Interviewer: What surface of the target does the binder cover?

Designer: The target is a HIT family protein from a candidate bacterial phylum, and the chain shown may be one domain of it. The surface mixes charge with aromatic rings: Glu21 and Glu23 on strands beside Tyr26, Tyr24 in a loop nearby, Lys18 and Lys44 in other loops, and Asp2 near the chain's start. Asn11, on a helix, lies among them. The structures here are modelled, and the binding effects, plausible as they are, remain predictions and nothing more.

Interviewer: Which sequences do we begin with? Here is the target: MDDCIFCKIANGNILAKKIYENEYVYAFLDASPKGKGHTLVIPKAHFENIYDVNEKVLCDIYTVVKKLSIHLKKKLNCGGITIVQNNEEIGGQSVFHLHVHILPKYEVEENDYDMDELWKLLSIEEL
And here is the starting binder, a nanobody: DVQLVESGGGVVQPGGSLRLSCVASGYLSNLAAVGWYRQAPGKEREKVAHIFGTGSTTYADSAKGRFTISRDESKNTVYLQMNSLRPEDTAAYYCRAISKKDGEEYWGQGTLVTVSS

Co-folded model of the target and the binder:
């Protein structure tokens, strides 16, 4: 918990490009994005992955994932959205704090963008 | 286990002010969010304001410009300063916290606010 990087991000102890937060969930731009608008959605409480999260928090996460996907698609005018949630190392999980990737997809690769401008475009107080 | 104790409610004239306090049993840093909710007779409980562990705040439309949520970490206390009170603000006011450890919500017993002409 104290040594978890995603816990520190959700607490404000490590600065991140926050897109949205509510009482249960924190969402931010991935610092090493796989593409334009790559967003992470995490619970503020520490759960390792899908196995130990309670159903209420899981629903809170995916409610935000749904709303953010709509918001991102509108703001980015992307062609589609891929949603990924990995569990365990062999399942592709590298940070052991439950996180959902929202990956906007484009017909032509979007490589020329400024992360600070993107952050300003995407940040939202209420969904 | 988080315990929350509200205080500061009472009877006030329209246009008056009250400050509600919510004292948490542990450190505020262990909480992902603390908020104030209210429930008027015959109505559903509604959000008034939240303060997050990041320090960010959000308000219901009915509270914007009149109410201010704040915290004092040294006293493990979250406040709701309520100004320009109206009769429609009459309700039981509840403190709510979300624990970082289990993601569960915890509620106080509430404090009654009556705004009467």
């Amino acid at each position: 918990m104290d040594d978890c990087i995603f816990c520190k991000i959700a607490n404000g102890n490590i600065l991140a490009k926050k897109i949205y937060e509510n009482e249960y969930v924190y969402a931010f731009l991935d610092a090493s994005p796989k593409g334009k608008g790559h967003t992470l959605v995490i619970p503020k409480a520490h759960f390792e992955n899908i196995y130990d999260v309670n159903e209420k928090v899981l629903c809170d996460i995916y409610t935000v994932v749904k709303k953010l996907s709509i918001h991102l698609k509108k703001k980015l005018n992307c062609g589609g959205i891929t949603i990924v949630q990995n569990n365990e190392e062999i399942g592709g999980q590298s940070v052991f704090h439950l996180h959902v990737h929202i990956l906007p997809k484009y017909e032509v690769e979007e490589n020329d963008y400024d992360m600070d401008e993107l952050w300003k475009l995407l940040s939202i107080e209420e969904l | 286990d988080v315990q929350l104790v509200e205080s500061g409610g009472g009877v006030v004239q329209p246009g008056g002010s009250l400050r509600l306090s919510c004292v948490a049993s542990g450190y505020l840093s262990n909480l992902a969010a603390v908020g104030w909710y209210r429930q008027a007779p015959g109505k559903e409980r509604e959000k008034v304001a939240h303060i997050f562990g990041t320090g960010s705040t959000t308000y219901a439309d009915s509270a914007k410009g009149r109410f201010t949520i704040s915290r004092d970490e040294s006293k493990n206390t979250v406040y709701l300063q309520m100004n320009s009170l109206r009769p429609e603000d009459t309700a039981a006011y509840y403190c709510r916290a979300i624990s970082k450890k289990d993601g569960e919500e915890y509620w106080g017993q509430g404090t009654l606010v009556t705004v009467s002409s």

Designer: Both chains are numbered sequentially from their first residue. The starting binder's modelled placement is too uncertain to give reliable contacts.

Interviewer: Take Gly53, in the binder's CDR2 loop. With no dependable pose, its old contacts are unknown. Does G53L strengthen or weaken the complex with the target?

Designer: It strengthens it, by prediction, and the mutant becomes the incumbent. Leu53 now rests against the target's Asn11. Glycine has no side chain to offer, so the gain probably comes from added apolar surface.

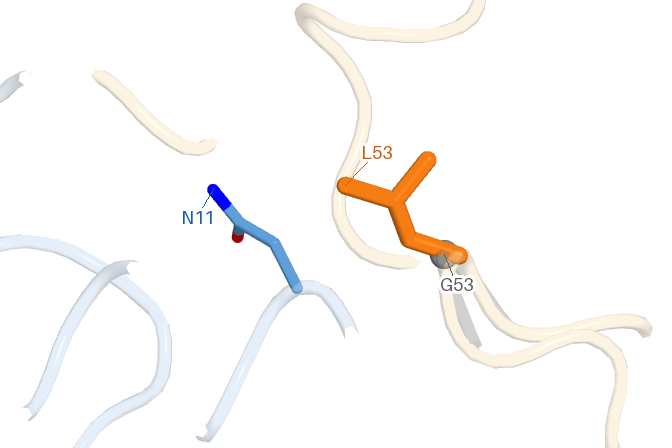
G53L in close-up, with the old side chain in gray, the new one in orange and the target's Asn11 in blue. Each close-up shows one of several predicted models, with close polar atoms joined by dashes; the description keeps to bonds found in a majority of the models.

Interviewer: Next is a pair, A33H in CDR1 and T58D at the end of CDR2. Ala33 sits against the target's Glu23, and Thr58 only grazes Glu126. Could the pair give the binder a tighter hold on the target?

Designer: No, a much looser hold is predicted, so the incumbent stays. The mutant has no trustworthy pose to read contacts from. Asp58 would bring negative charge towards Glu126, which may contribute, but the two mutations can't be separated.

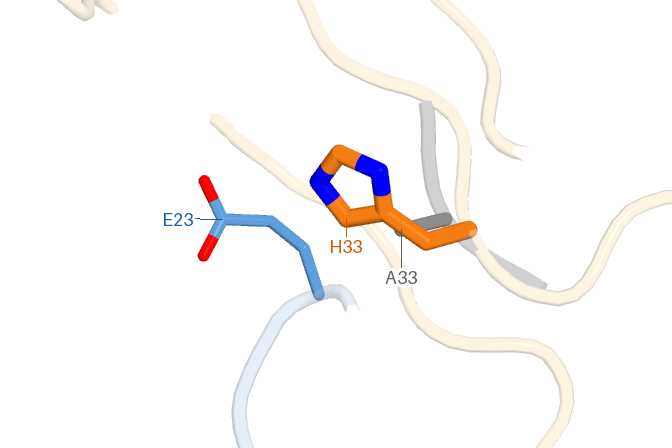
A33H in close-up, with the target's Glu23.

Interviewer: Another pair: T58G and, in CDR3, K100Y. Thr58 still grazes Glu126, while Lys100 lightly touches the target's Asn11, Ala45 and His46. True or false: the pair strengthens binding to the target.

Designer: False; binding is predicted to get weaker, and the incumbent is kept. The new contacts can't be read with confidence. Tyrosine gives up lysine's positive charge, a possible cost, though T58G may share the blame.

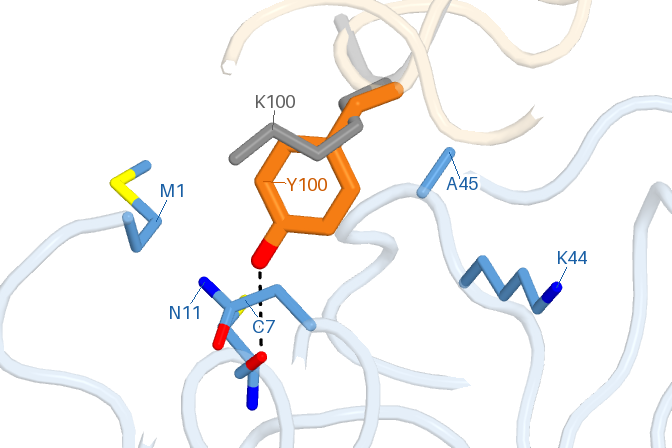
K100Y in close-up, with the target's Met1, Cys7, Asn11, Lys44 and Ala45.

Interviewer: Ser56, in CDR2, hydrogen-bonds to the target's Lys18. Is S56Y a neutral change as far as binding goes?

Designer: No, it's strongly detrimental in the predictions, and the mutant is dropped. Its placement is unreliable, so no replacement contact can be named. Tyrosine is far larger than serine, and the likely problem is room.

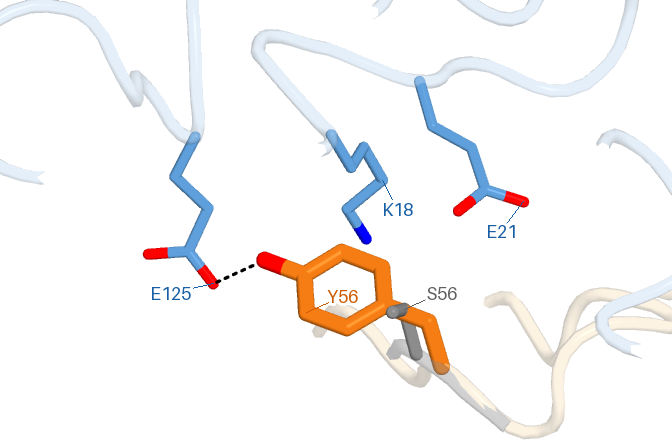
S56Y in close-up, with the target's Lys18, Glu21 and Glu125.

Interviewer: Back to Leu53, which rests against Asn11. For the L53N variant, what is the direction of any change in binding to the target?

Designer: Downward: binding is expected to deteriorate, so Leu53 stays. The model gives no dependable contacts for Asn53. Asparagine is polar where leucine is greasy, which suggests that this spot prefers an apolar side chain.

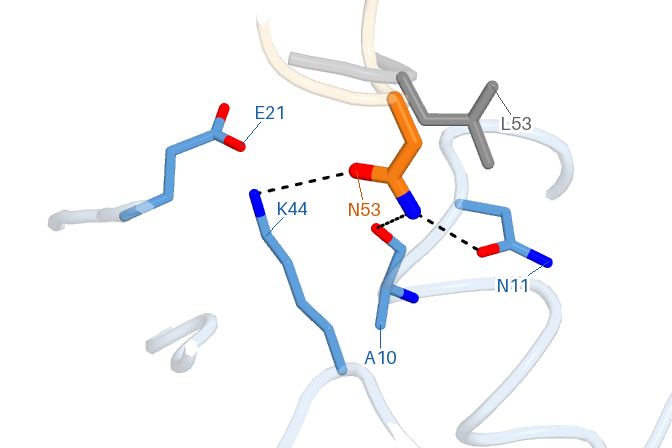
L53N in close-up, with the target's Ala10, Asn11, Glu21 and Lys44.

Interviewer: Now two CDR3 mutations together, I98Y and D102S. Ile98 lies against the target's Glu23 and Tyr24; Asp102 lightly meets Ala45, Phe47 and Asn54. Where does this mutant stand relative to the incumbent in terms of binding the target?

Designer: Far behind it, according to the predictions, and the incumbent is unchanged. No settled pose shows what Tyr98 or Ser102 would touch. Tyrosine is bulkier than isoleucine and carries a polar hydroxyl, so it may suit the Ile98 site poorly, but the pair hides each mutation's share.

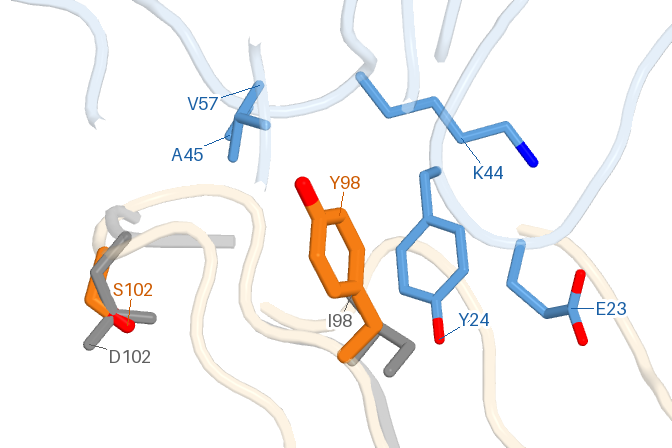
I98Y and D102S in close-up, with the target's Glu23, Tyr24, Lys44, Ala45 and Val57.

Interviewer: Ser99, also in CDR3, just brushes the target's Ala45. Does S99F strengthen or weaken the complex with the target?

Designer: It weakens it, and by a large margin in the predictions, so Ser99 remains. The mutant's contacts are too uncertain to describe. A big aromatic ring replaces a small side chain, and the loop probably has trouble accommodating it.

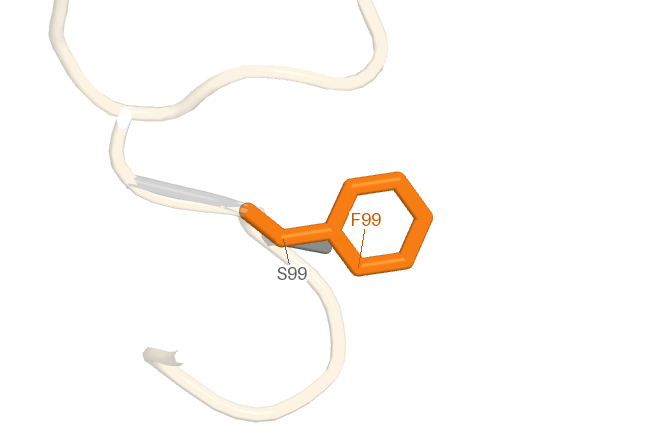
S99F laid onto the earlier design's pose, where no target residue is close enough to be drawn.

Interviewer: Lys100 is still in the incumbent, lightly touching Asn11, Ala45 and His46. Could K100R give the binder a tighter hold on the target?

Designer: Yes, a tighter hold is predicted, and Arg100 is carried forward. A hydrogen bond now joins its backbone to the backbone of the target's His46. Arginine keeps the positive charge, but that bond doesn't involve its side chain, so the contacts only partly explain the gain.

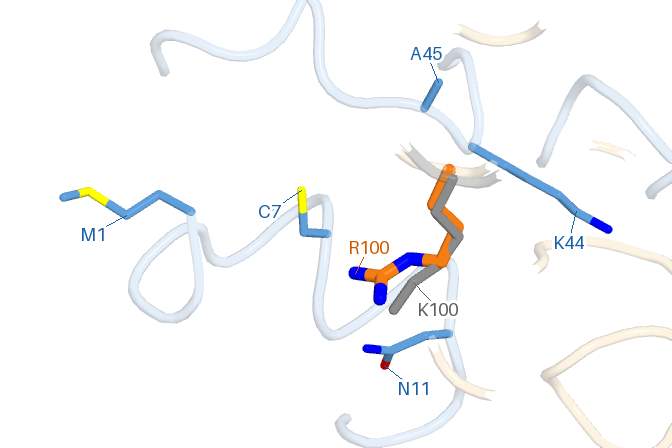
K100R in close-up, with the target's Met1, Cys7, Asn11, Lys44 and Ala45.

Interviewer: A pair again: T57V in CDR2 and G103A in CDR3. Thr57 has no steady contact with the target, and Gly103 skims Tyr24, Ala45 and Val57. True or false: the pair strengthens binding to the target.

Designer: True, binding is predicted to improve, and both mutations enter the incumbent. Ala103 now sits against Tyr24, while Val57 still has no steady contact. Asp102 loses a backbone hydrogen bond to Asn54. The extra methyl on Ala103 may outweigh that loss, although T57V isn't tested separately.

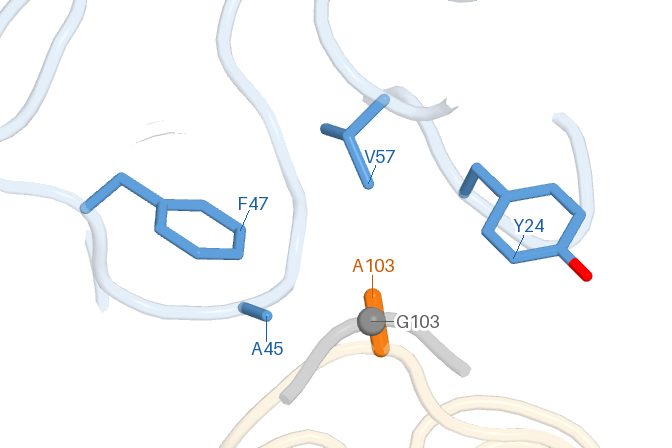
G103A in close-up, with the target's Tyr24, Ala45, Phe47 and Val57.

Interviewer: In this incumbent, Arg100 forms a salt bridge with the target's Asp2. Is R100L a neutral change as far as binding goes?

Designer: No, it's detrimental, with a large predicted loss, and Arg100 stays. Leu100 leans on Lys44 instead, and Ala103 loses its contact with Tyr24. Leucine can't pair with Asp2's negative charge, which is the likeliest cost.

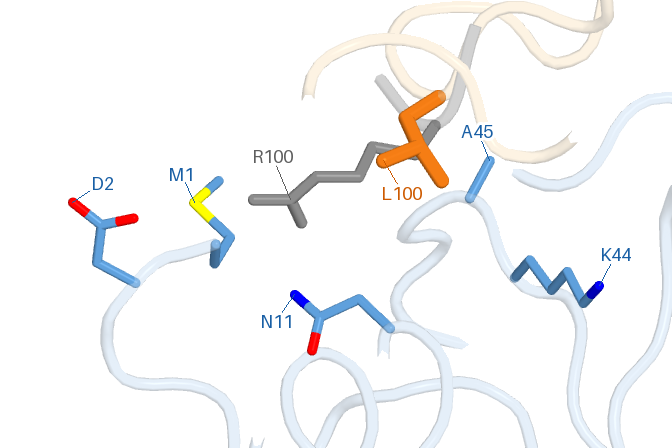
R100L in close-up, with the target's Met1, Asp2, Asn11, Lys44 and Ala45.

Interviewer: Next come T54V in CDR2 and D102E in CDR3. Thr54 lies against Asn11, Glu21 and Tyr26 and hydrogen-bonds to Glu21; Asp102 has light contact with Ala45, Phe47 and Asn54. Which way does binding to the target move, if at all?

Designer: Downward, and steeply, in the predictions; the incumbent holds. Neither new residue has a contact that can be trusted. Valine lacks the hydroxyl that threonine offers Glu21, a plausible loss, but D102E could also be responsible.

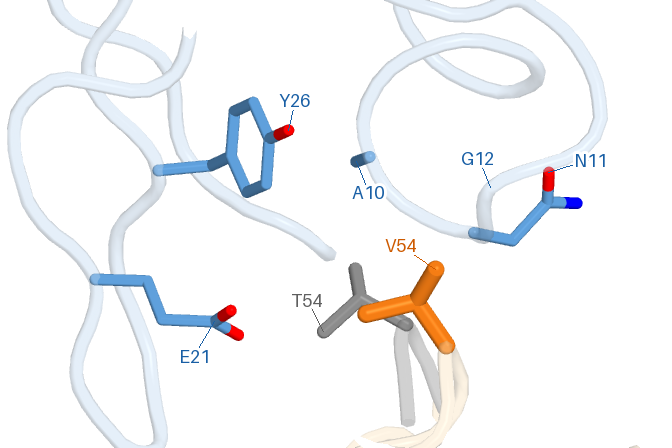
T54V in close-up, with the target's Ala10, Asn11, Gly12, Glu21 and Tyr26.

Interviewer: Asp102 changes again, in D102P, alongside A32V in CDR1. Ala32 rests on the target's Lys44, and Asp102 keeps its light contacts. Where does this mutant stand relative to the incumbent for binding the target?

Designer: Well behind it, by prediction, so neither mutation is kept. The modelled pose is too unsure to show new contacts. Proline restricts the backbone, which may disturb the CDR3 loop, but A32V can't be cleared.

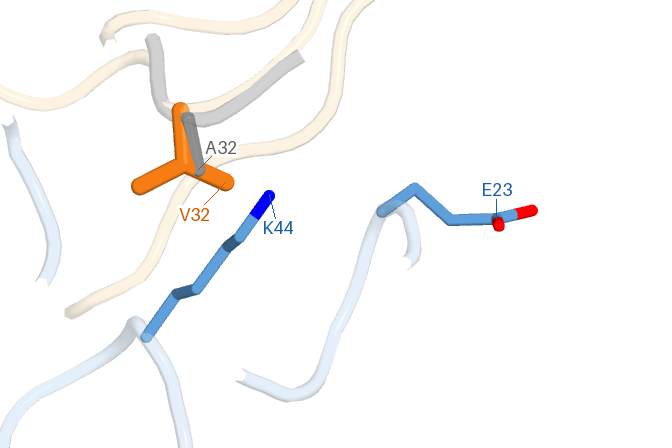
A32V laid onto the earlier design's pose, with the target's Glu23 and Lys44.

Interviewer: T54D now comes with I98Y. Thr54 still hydrogen-bonds to Glu21, and Ile98 still covers Glu23 and Tyr24. Does the pair strengthen or weaken the complex with the target?

Designer: It weakens it greatly in the predictions, and the incumbent survives. There is no reliable arrangement to read. Asp54 would place a negative charge near Glu21, so repulsion is a fair suspicion, with I98Y as a possible second cause.

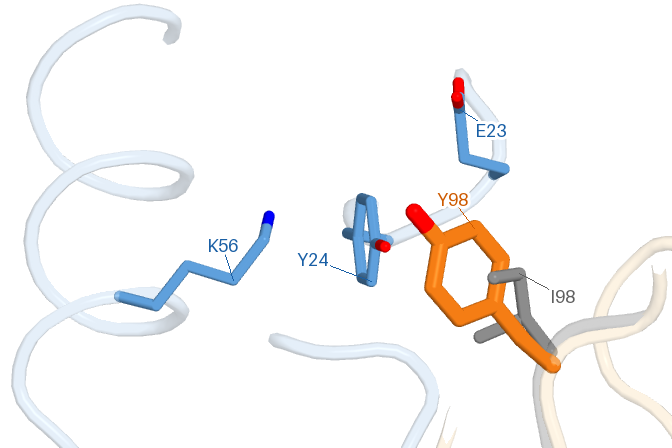
I98Y laid onto the earlier design's pose, with the target's Glu23, Tyr24 and Lys56.

Interviewer: What about A33G in CDR1 with F52Y in CDR2? Ala33 sits against Glu23, and Phe52 spreads over Glu21, Asn22 and Glu23. Could the pair give the binder a tighter hold on the target?

Designer: No, the predicted hold is much looser, and both original residues stay. The mutant's contacts remain unresolved. Glycine gives up the methyl that meets Glu23, which may matter, but F52Y changes at the same time.

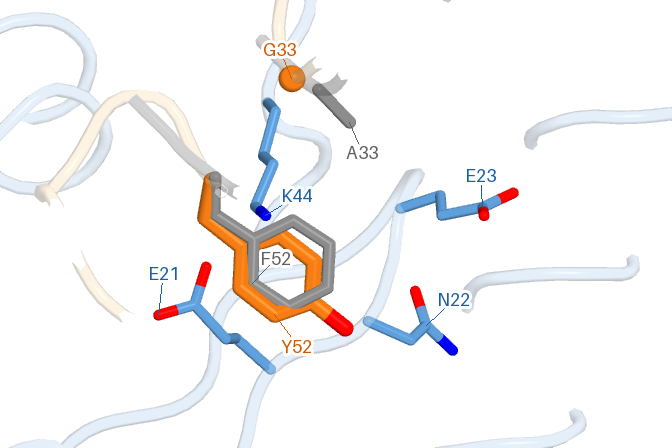
F52Y and A33G in close-up, with the target's Glu21, Asn22, Glu23 and Lys44.

Interviewer: L53N returns, now with I98L. Leu53 rests against Asn11, and Ile98 against Glu23 and Tyr24. True or false: the pair strengthens binding to the target.

Designer: False; binding is predicted to get far weaker, so the incumbent stands. Again, the pose is too doubtful for contacts. L53N already looks harmful alone, probably because it swaps an apolar side chain for a polar one; what I98L adds is unclear.

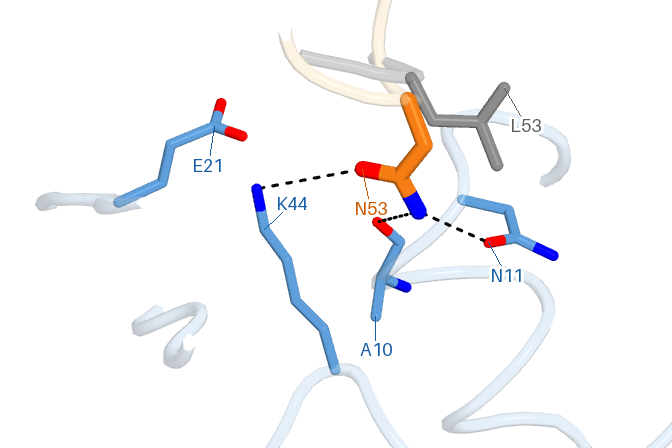
L53N in close-up, with the target's Ala10, Asn11, Glu21 and Lys44.

Interviewer: Arg96, at the base of CDR3, forms a salt bridge with Glu23 and a hydrogen bond to Tyr24. Is R96G a neutral change as far as binding goes?

Designer: No, it's severely detrimental in the predictions, and Arg96 is retained. No confident contacts remain to describe. Glycine has no charged side chain to answer Glu23, which likely explains much of the loss.

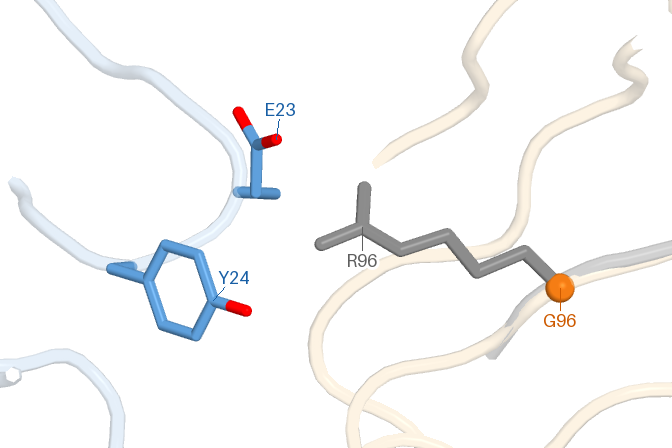
R96G laid onto the earlier design's pose, with the target's Glu23 and Tyr24.

Interviewer: Two CDR2 mutations now, T54S and S56G. Thr54 touches Asn11, Glu21 and Tyr26 and hydrogen-bonds to Glu21; Ser56 hydrogen-bonds to Lys18 and Glu21. What direction does binding to the target take?

Designer: Upward: binding is predicted to improve, and both mutations are carried forward. Ser54 keeps the hydrogen bond to Glu21, while Gly56 only skims Lys18 and Glu21. Serine retains the useful hydroxyl in a smaller side chain, but the listed contacts shrink overall, so they don't explain the gain.

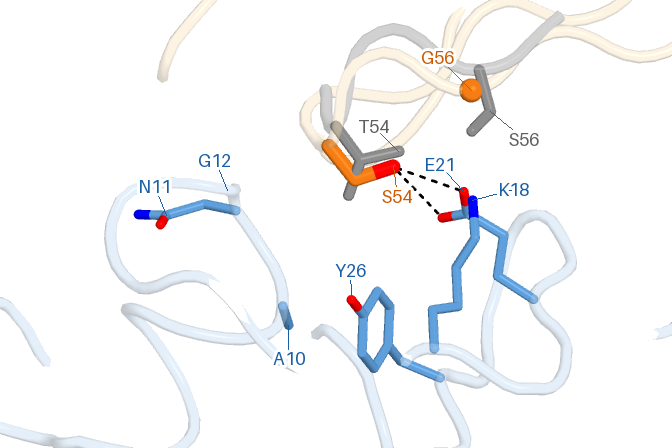
T54S and S56G in close-up, with the target's Asn11, Ala10, Gly12, Lys18, Glu21 and Tyr26.

Interviewer: Which design is the overall best, then?

Designer: This last mutant is. It is predicted to bind far better than the starting design, and its modelled interface is confident. Its sequence: DVQLVESGGGVVQPGGSLRLSCVASGYLSNLAAVGWYRQAPGKEREKVAHIFLSGGVTYADSAKGRFTISRDESKNTVYLQMNSLRPEDTAAYYCRAISRKDAEEYWGQGTLVTVSS

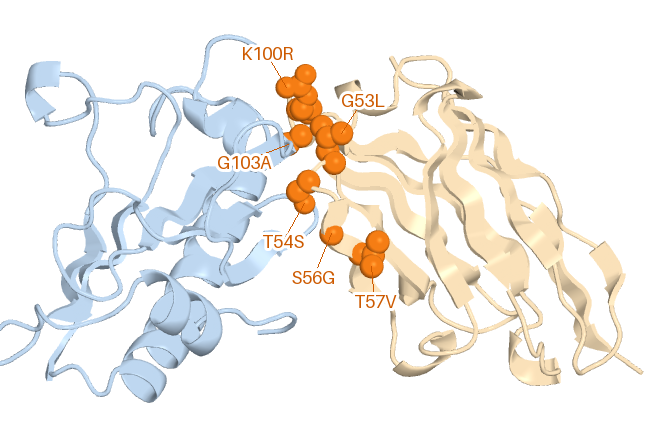
The whole final complex, with the target in pale blue, the binder in pale orange and the side chains that differ from the start as orange spheres.

Interviewer: So what does this target want from a binder?

Designer: The predictions favor positive charge in CDR3 facing the target's acids. Arg96 pairs with Glu23 and Arg100 with Asp2, and removing either charge alone is costly. Between them, Ile98 covers Glu23 and Tyr24; tyrosine and leucine there appear only in losing pairs, so keeping isoleucine is the cautious choice. Ala103 adds contact with Tyr24 and Phe47, though its benefit arrives together with T57V.

In CDR2, position 53 favors an apolar side chain against Asn11: leucine beats both glycine and asparagine. Phe52 covers Glu21, Asn22 and Glu23. Position 54 seems to want a small hydroxyl side chain for Glu21, since threonine and serine both serve, while valine and aspartate fail in company with other mutations.

Interviewer: And what should a designer avoid?

Designer: Bulk at positions 56 and 99, where tyrosine and phenylalanine respectively do badly on their own. Glycine is tolerated at 56, at least beside Ser54. In CDR1, Ala32 meets Lys44 and Ala33 meets Glu23; keeping both alanines is sensible, though their replacements are tested only in pairs. The same caution covers Thr58 and Asp102: every mutant changing them loses, but never with that change alone.